# Side-chain swaps in a minibinder against ferric uptake regulation protein

A tyrosine projects from one helix of the target, in a site otherwise rich in arginine. The target is the ferric uptake regulation protein of a Marinimicrobia bacterium, possibly a single domain, and the binder is a 78-residue helical design. All structures here are predicted, and every verdict on binding is computed from them rather than measured.

Target sequence: MKISNKIIGQFKNALSSEGMRYTNQRLEVLKDILTHHKHRDCEEIYSSLVEKKIKISRATIYRTLEVLEGHNFIRKLVLGEGSVKYERKINHPRHGHMICVESDDIIEFVDPRIEKIVDGIAAKKGYKIIKHVHQLFVKPLNNEN

Starting binder: GDEDEDEDEEELEELELEEDELSEEEERLERLKDFLFAFGRLRDQFRKMKASGASEKALRKQLRKYKRLAEEFEREFF

The two are predicted to dock like this:
């Protein structure tokens, strides 16, 4: 698994700006996140690192995730009951999320027609969109037997 | 010298050894700060979940995370 020197340098700078040391444990958190496409909470990340025999506390993971989120390495997703999952942001194009309130499944989607529609709405009112986030809370259709 | 990977690894390993000796107190302080942050994060999360009407089951699951963190803290510092 290889992470670019540019990304590592950005991570070191982010830690330094927060008054935190660059440590192997924190680098391993970054590595684990950048090699996974799943939306995961702290416990899932912890389990992944333990499986790799990395000695780390949940506390260190929580604090590292805070830095990563605040410096745009990852996105934080708040689920229907307020629990939290994280996904890599670097090299992960912007997309919408469907969050299933029953299963905690998170489904990514991209449709350029959505961008066109909302740009049109904003333009009619004299505005240009500078940030756009799509998040849908859904449930399975399987109740229809 | 040669500043290739071998020299960098040797210098880095030596620095990590010295830093490990001097940083044992720094690492312990760093871990304490991590725990203080994590407790605050879990408390804030619980408050948000309660305010948004989360189920009792979800709230208990969140409290188990807090208890687990407290157990780690106790093992680390006591």
């Amino acid at each position: 698994m290889k992470i670019s020197n540019k990304i590592i340098g950005q991570f070191k700078n982010a830690l330094s700006s927060e008054g935190m040391r660059y440590t192997n444990q924190r680098l391993e958190v970054l590595k684990d996140i950048l090699t996974h496409h799943k939306h995961r909470d702290c416990e899932e990340i912890y389990s992944s690192l333990v499986e790799k025999k990395i000695k780390i506390s949940r506390a260190t993971i929580y604090r590292t995730l805070e830095v990563l989120e605040g410096h745009n390495f990852i996105r934080k997703l708040v689920l229907g009951e307020g629990s939290v999952k994280y996904e890599r942001k670097i090299n992960h194009p912007r997309h919408g999320h469907m969050i299933c309130v029953e299963s905690d499944d998170i489904i990514e989607f991209v449709d350029p027609r959505i961008e066109k529609i909302v740009d049109g709405i904003a333009a009619k009112k004299g505005y240009k969109i500078i940030k756009h986030v799509h998040q849908l809370f859904v449930k399975p259709l399987n109740n229809e037997n | 010298g040669d500043e290739d990977e071998d020299e960098d690894e040797e210098e880095l390993e030596e620095l990590e050894l010295e830093e490990d000796e001097l940083s044992e107190e720094e690492e312990r302080l760093e871990r304490l700060k991590d725990f203080l942050f994590a407790f605050g994060r879990l408390r804030d999360q619980f408050r948000k979940m309660k305010a948004s009407g989360a189920s009792e089951k979800a709230l208990r699951k969140q409290l188990r995370k807090y208890k687990r963190l407290a157990e780690e803290f106790e093992r680390e510092f006591f």

Binder helix 2 runs past target R21 and R26, then across target A59 and Y62, while helix 3 meets target R58. Each step makes swaps in the reference, the best design so far. Target residues are always marked as such; all others are the binder's.

## Step 1: E26D+E30K

Both helix 2 glutamates form salt bridges, E26 with target R21 and E30 with target R26. E30 also hydrogen-bonds to the backbone of target R21. For the binder in complex with the target, E26D+E30K is predicted to reduce affinity greatly. The variant cannot be placed reliably, perhaps because lysine brings positive charge to the arginines.

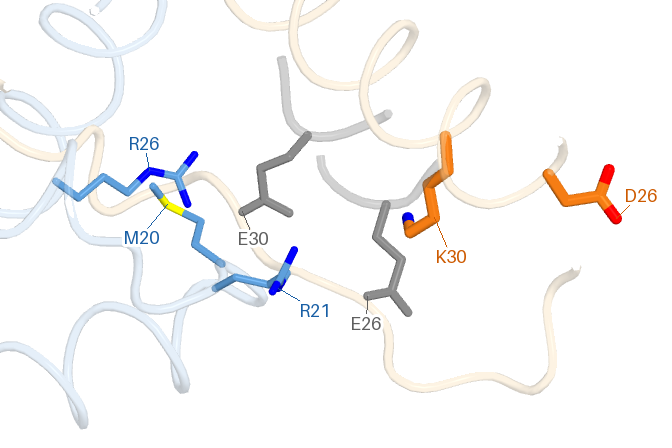
E30K and E26D, overlaid on the reference pose near target M20, R21 and R26, with old side chains gray, new ones orange and target residues blue. Throughout, dashed lines are the polar contacts of just the one model drawn; the description keeps to bonds found in a majority of the models.

## Step 2: F37L+R41K

In helix 2, F37 rests on target Y62, R63 and E66, while R41 pairs with target E66 and hydrogen-bonds to target Y86. Predicted affinity for F37L+R41K is severely compromised. No dependable complex emerges. Leucine lacks the flat ring and lysine offers fewer hydrogen bonds, so either could be responsible.

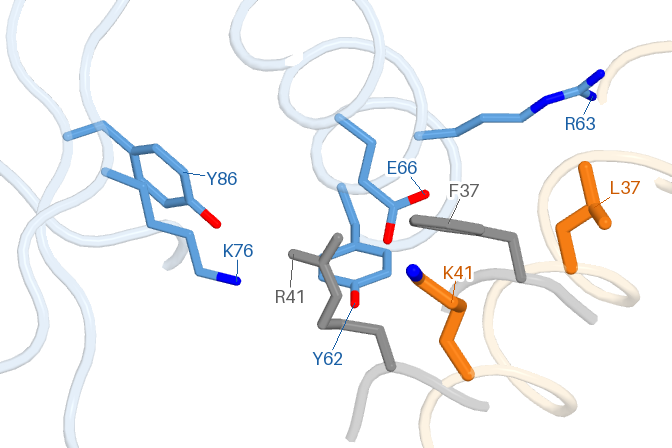
R41K and F37L with target Y62, R63, E66, K76 and Y86.

## Step 3: S23D+E30D

Loop residue S23 grazes target R21, and E30 engages target R21 and R26. If these swaps are made, binding is expected to be far poorer. The binder's position becomes uncertain. Aspartate keeps the charge of E30, suggesting that reach also matters, although S23D may contribute.

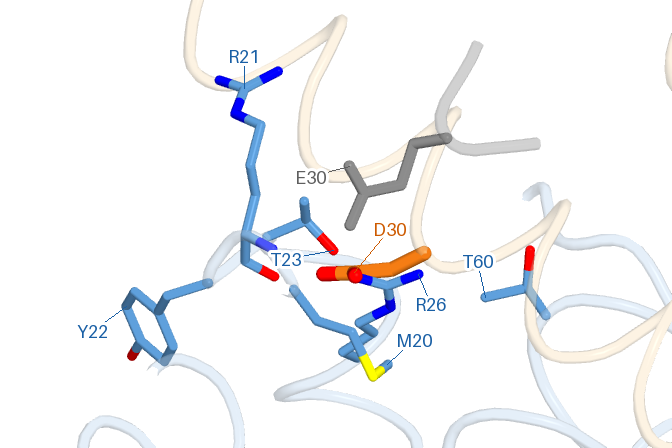
E30D, overlaid on the reference pose near target R21, T23 and R26.

## Step 4: E26L+E30R

These swaps replace the acidic partners of target R21 and R26. Placed in the reference, they appear strongly unfavorable to predicted binding. The model settles on no trustworthy pose, plausibly because both salt bridges are forfeited and another arginine enters a positive patch.

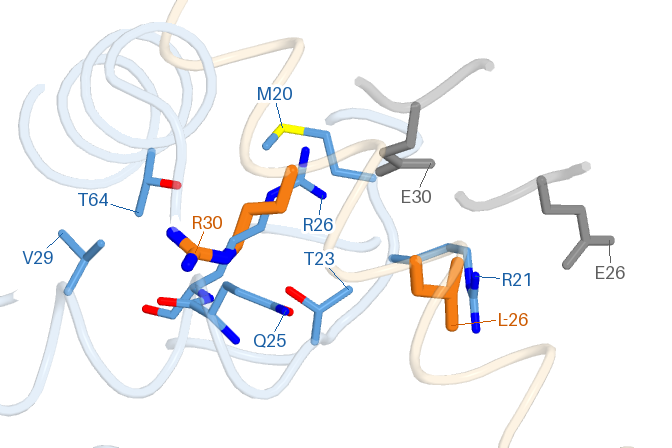
E30R and E26L, overlaid on the reference pose near target R21, Q25 and R26.

## Step 5: E27V+L69M

E27 in helix 2 brushes target R21, and L69 in helix 3 lies against target A59. The variant is predicted to lower affinity. V27 has no lasting contact, while M69 spreads over target R58, A59 and Y62. The binder shifts, gaining contacts with target K12 and Y22, but F37 leaves target Y62 and R68 loses its packing on target E43. The long methionine may displace its neighbors.

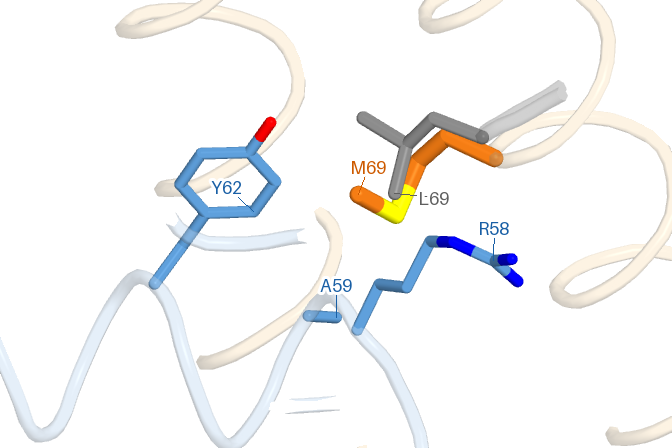
L69M with target R58, A59 and Y62.

## Step 6: F37W+E72D

F37 covers target Y62, R63 and E66. E72 in helix 3 holds target R58 by a salt bridge and a hydrogen bond to its backbone. Predicted affinity is improved, and F37W+E72D becomes the reference.

W37 keeps the same partners, and D72 retains its hold on target R58 while also touching target S57. The pose shifts, and R41 loses its hydrogen bond to target Y86. A broader ring may cover the target helix better and a shorter acid may fit more closely, but neither swap is tested alone.

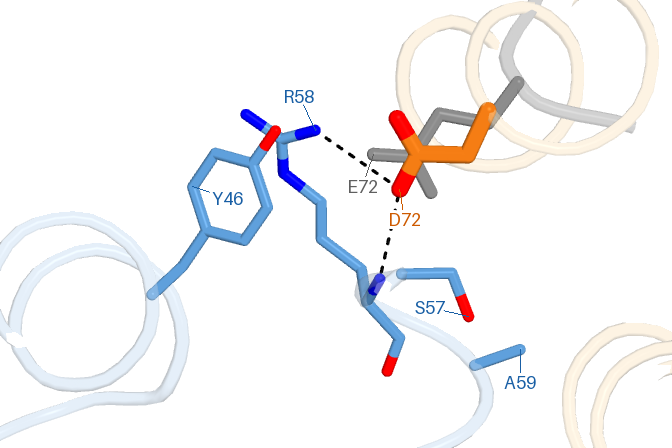
E72D with target Y46, S57, R58 and A59.

## Step 7: E9W+A38D

E9 in helix 1 has no persistent partner, whereas A38 in helix 2 nestles against target A59 and Y62. With these swaps, binding is expected to be much poorer. W9 stays clear of the target, and D38 touches only target A59. The binder moves, breaking the salt bridge from R41 to target E66. A carboxylate in a snug, largely nonpolar spot is the likelier cause.

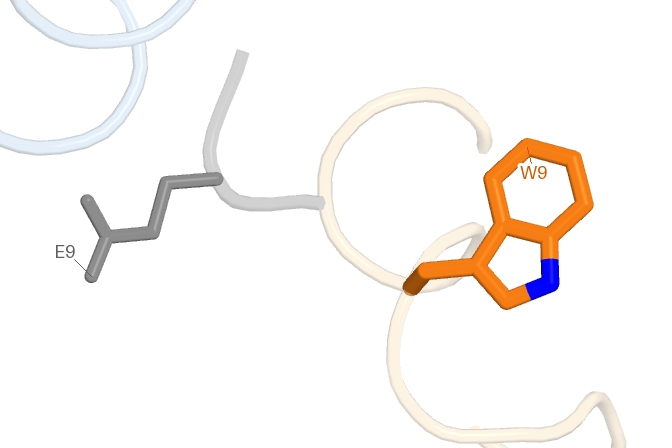
E9W, with the old binder overlaid on the new pose and no target residue close enough to draw.

## Step 8: E9Q+E16M

E9 makes no regular contact, while loop residue E16 touches target Y22 and forms a salt bridge with target K12. The pair seems inconsequential for predicted binding, and the reference stands. Neither new residue engages the target, suggesting that this outlying salt bridge adds little.

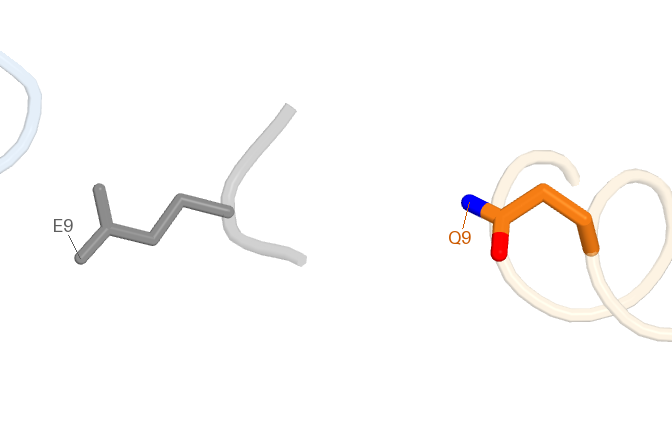
E9Q, with the old binder overlaid on the new pose and no target residue nearby.

## Step 9: D20R+W37Q

Loop residue D20 leans on target Y22, and W37 spans target Y62, R63 and E66. The variant is predicted to cut affinity sharply. Its placement is unreliable. As with F37L, losing the aromatic ring is a plausible cause, though the charge reversal at position 20 may also count.

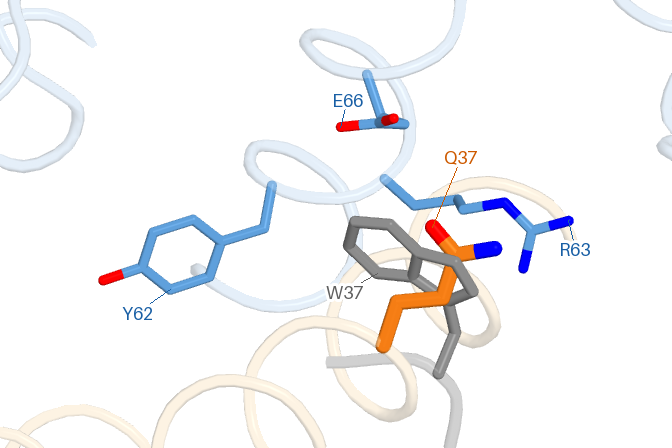
W37Q, overlaid on the reference pose near target Y62, R63 and E66.

## Step 10: D20L+F35Q

D20 touches target Y22, and F35 in helix 2 sits on target S57 and A59. Predicted affinity is compromised. L20 disengages and Q35 keeps only target A59, while A38 loses target Y62 and L69 gains it. Flexible, polar glutamine probably covers this patch less well than phenylalanine, although D20L may share the cost.

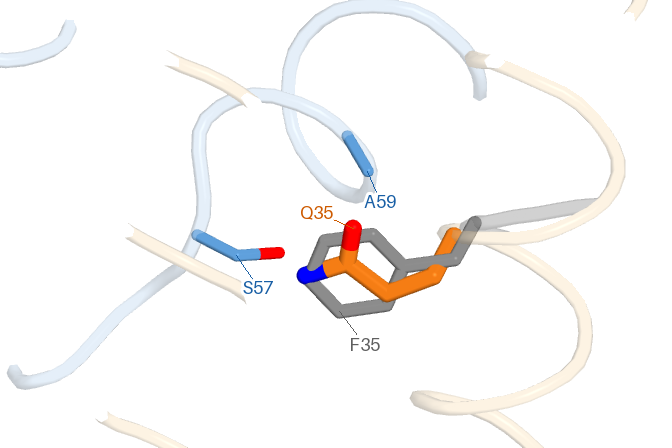
F35Q with target S57 and A59.

## Step 11: L17V+Q45G

Loop residue L17 contacts target N24, and Q45 in helix 2 hydrogen-bonds to the backbone of target G82. If both are swapped, binding is expected to be comparable, so the reference is kept. Both contacts disappear, which suggests that they are dispensable.

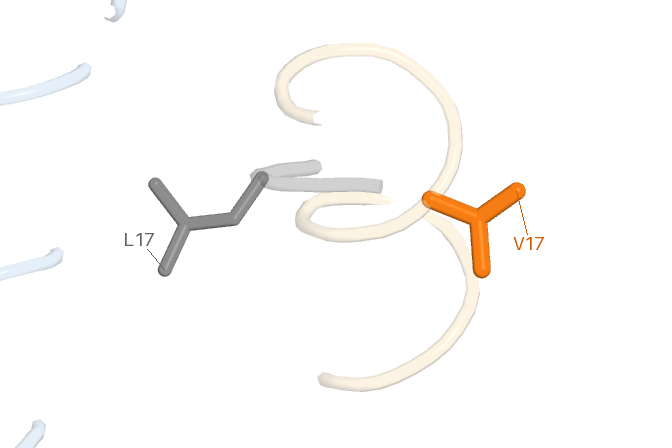
L17V, with the old binder overlaid on the new pose and no target residue in range.

## Step 12: E9Q+E26R

E9 lacks a steady partner, and in this reference E26 only skims target R21. The swaps appear to make little difference to predicted binding and are not retained. Q9 remains free and R26 likewise skims target R21; E30 gains packing on target R26 as L22 leaves target R21. Tolerance of this charge reversal points to position 30 as the likelier cause in steps 1 and 4, though those used an earlier reference.

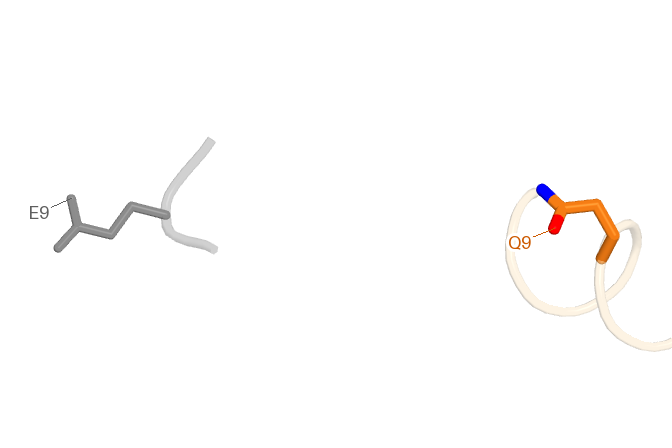
E9Q, with the old binder overlaid on the new pose and no target residue near enough to show.

## Step 13: L17A+D72W

L17 touches target N24, while D72 lies against target S57 and grips both the side chain and backbone of target R58. The variant is predicted to reduce affinity greatly. A17 loses contact, W72 keeps only target S57, and the binder shifts so that F35 leaves target S57 and A59. Since L17V was tolerated, trading the acid for a bulky ring probably does most of the harm.

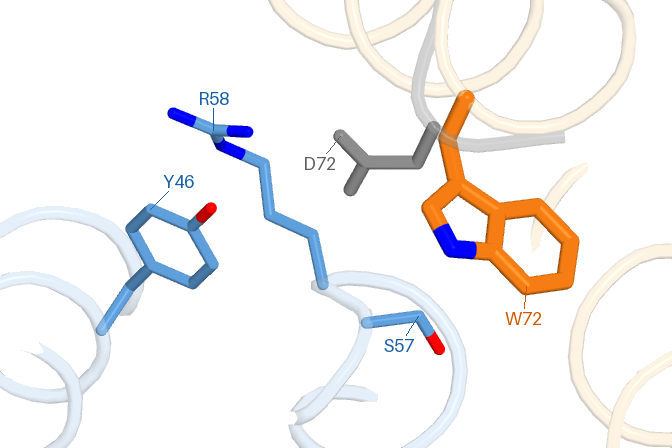
D72W with target Y46, S57 and R58.

## Step 14: E30K+A38G

E30 binds the backbone of target R21 and the charge of target R26, and A38 fits against target A59 and Y62. Predicted affinity is heavily compromised. No credible pose results. Lysine presumably repels the arginines, while glycine removes a packing methyl group and may loosen helix 2.

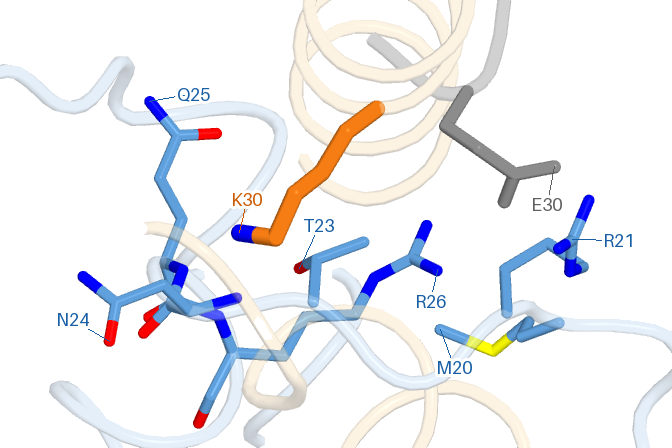
E30K, overlaid on the reference pose near target R21, Q25 and R26.

## Step 15: D6W+F35Y

D6 in helix 1 barely reaches target K2, and F35 rests on target S57 and A59. With these swaps, binding is expected to be poorer. W6 finds no stable partner and Y35 keeps both contacts, but the pose shifts and D72 loses target S57. As with F35Q, added polarity may be unwelcome, though the contacts do not clearly explain the result.

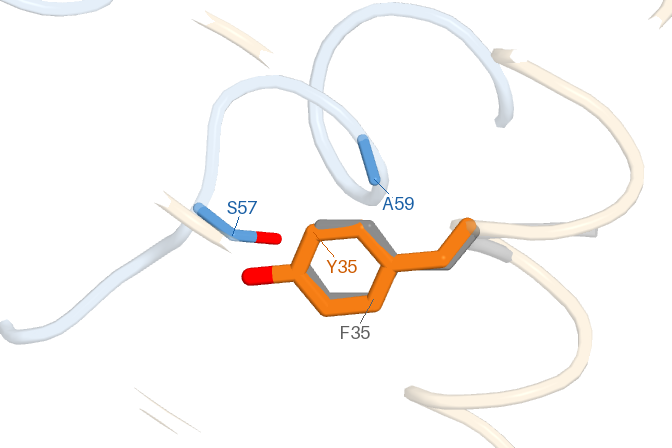
F35Y with target S57 and A59.

## Step 16: L12E+L69V

L12 in helix 1 grazes target N5, and L69 now lies against target R58 and A59. Placed in the reference, the pair appears favorable to predicted binding, and both swaps are carried forward.

E12 makes no lasting contact. V69 meets target Y62 instead of the leucine's partners, while A38 loses that tyrosine. Given the result with the longer methionine, a compact side chain may let the helices seat better. L12E could also help, by adding negative charge toward a basic target.

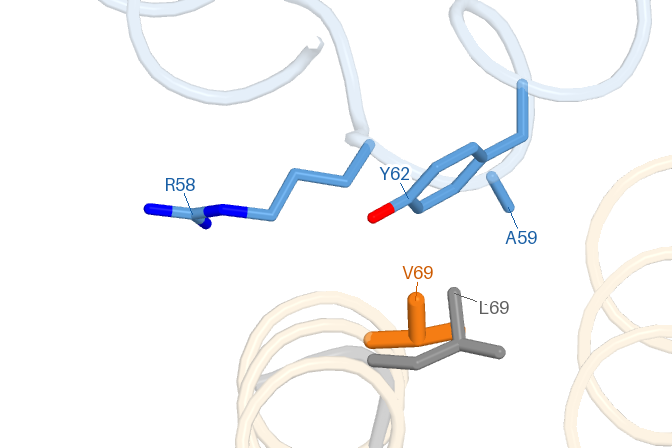
L69V with target R58, A59 and Y62.

## Step 17: D34N+A58R

D34 in helix 2 pairs with target R26, hydrogen-bonds to target T60 and touches target A59 and R63. A58 in helix 3 abuts target E81. The variant is predicted to lower affinity greatly. N34 keeps its packing on target A59 and R63 but loses both polar bonds, while the binder's new R58 gains a salt bridge and a backbone hydrogen bond with target E81. Gains at the edge apparently cannot replace the central carboxylate.

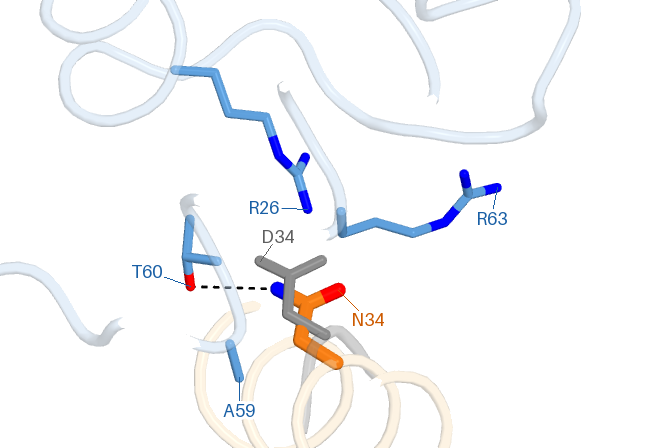
D34N with target R26, A59, T60 and R63.

## Step 18: E30R+S55A

E30 engages target R21 and R26, and loop residue S55 hydrogen-bonds to target E81. Predicted affinity is severely compromised. A55 loses contact, and R30 hydrogen-bonds to target Q25 but sits near the like charge of target R26. The binder shifts, giving D34 a salt bridge with target R63 and lifting F35 off target S57 and A59. Repulsion at position 30 is a likely contributor.

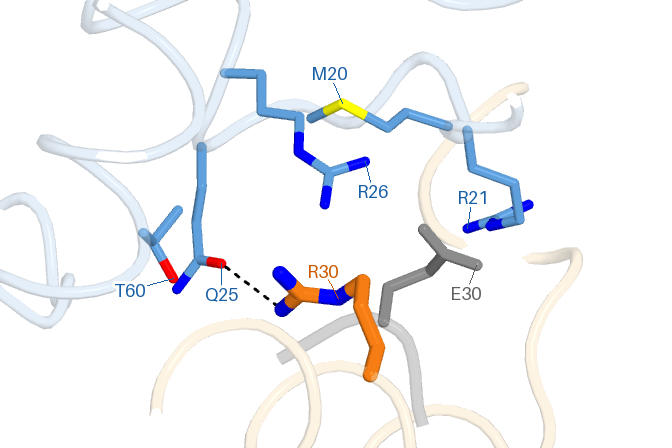
E30R with target R21, Q25, R26 and T60.

## The final design: L12E+F37W+L69V+E72D

The best design combines the swaps of steps 6 and 16. Its interface is modelled with confidence, and it is predicted to bind far better than the starting design.

Final binder: GDEDEDEDEEEEEELELEEDELSEEEERLERLKDFLWAFGRLRDQFRKMKASGASEKALRKQLRKYKRVAEDFEREFF

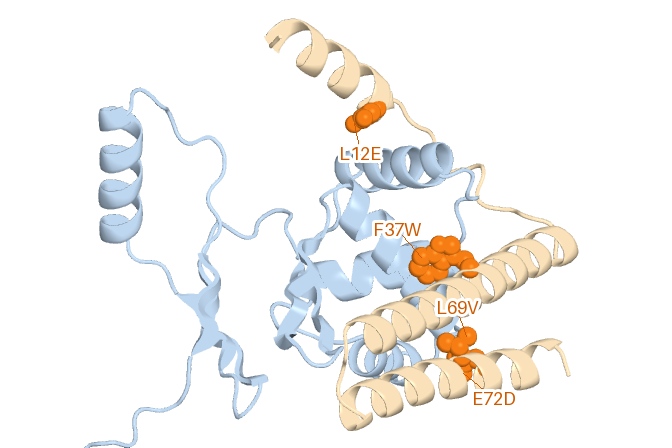
The final complex, with the target pale blue, the binder pale orange and side chains that differ from the start as orange spheres.

## What this target wants from a binder

The predictions favor acids facing the target's arginines: glutamate at position 30 for target R21 and R26, aspartate at 34 for target R26 and T60, and an acid at 72, aspartate in the best design, for target R58. Every variant that replaces E30 fares far worse, even with aspartate.

Between these charges, they favor close packing: an aromatic ring at 37, tryptophan in the best design, over target Y62, R63 and E66; phenylalanine at 35 on target S57 and A59; alanine at 38; and compact valine at 69 against target Y62. Salt bridges from R41 to target E66 and R68 to target E43 flank this core, while positions 9, 16, 17, 26 and 45 tolerate at least some change.

The predictions disfavor positive charge at 30, a neutral amide at 34, polar groups at 35, loss of the ring at 37, aspartate or glycine at 38, methionine at 69 and a bulky ring at 72. Because all swaps come in pairs, each single-position preference remains an inference.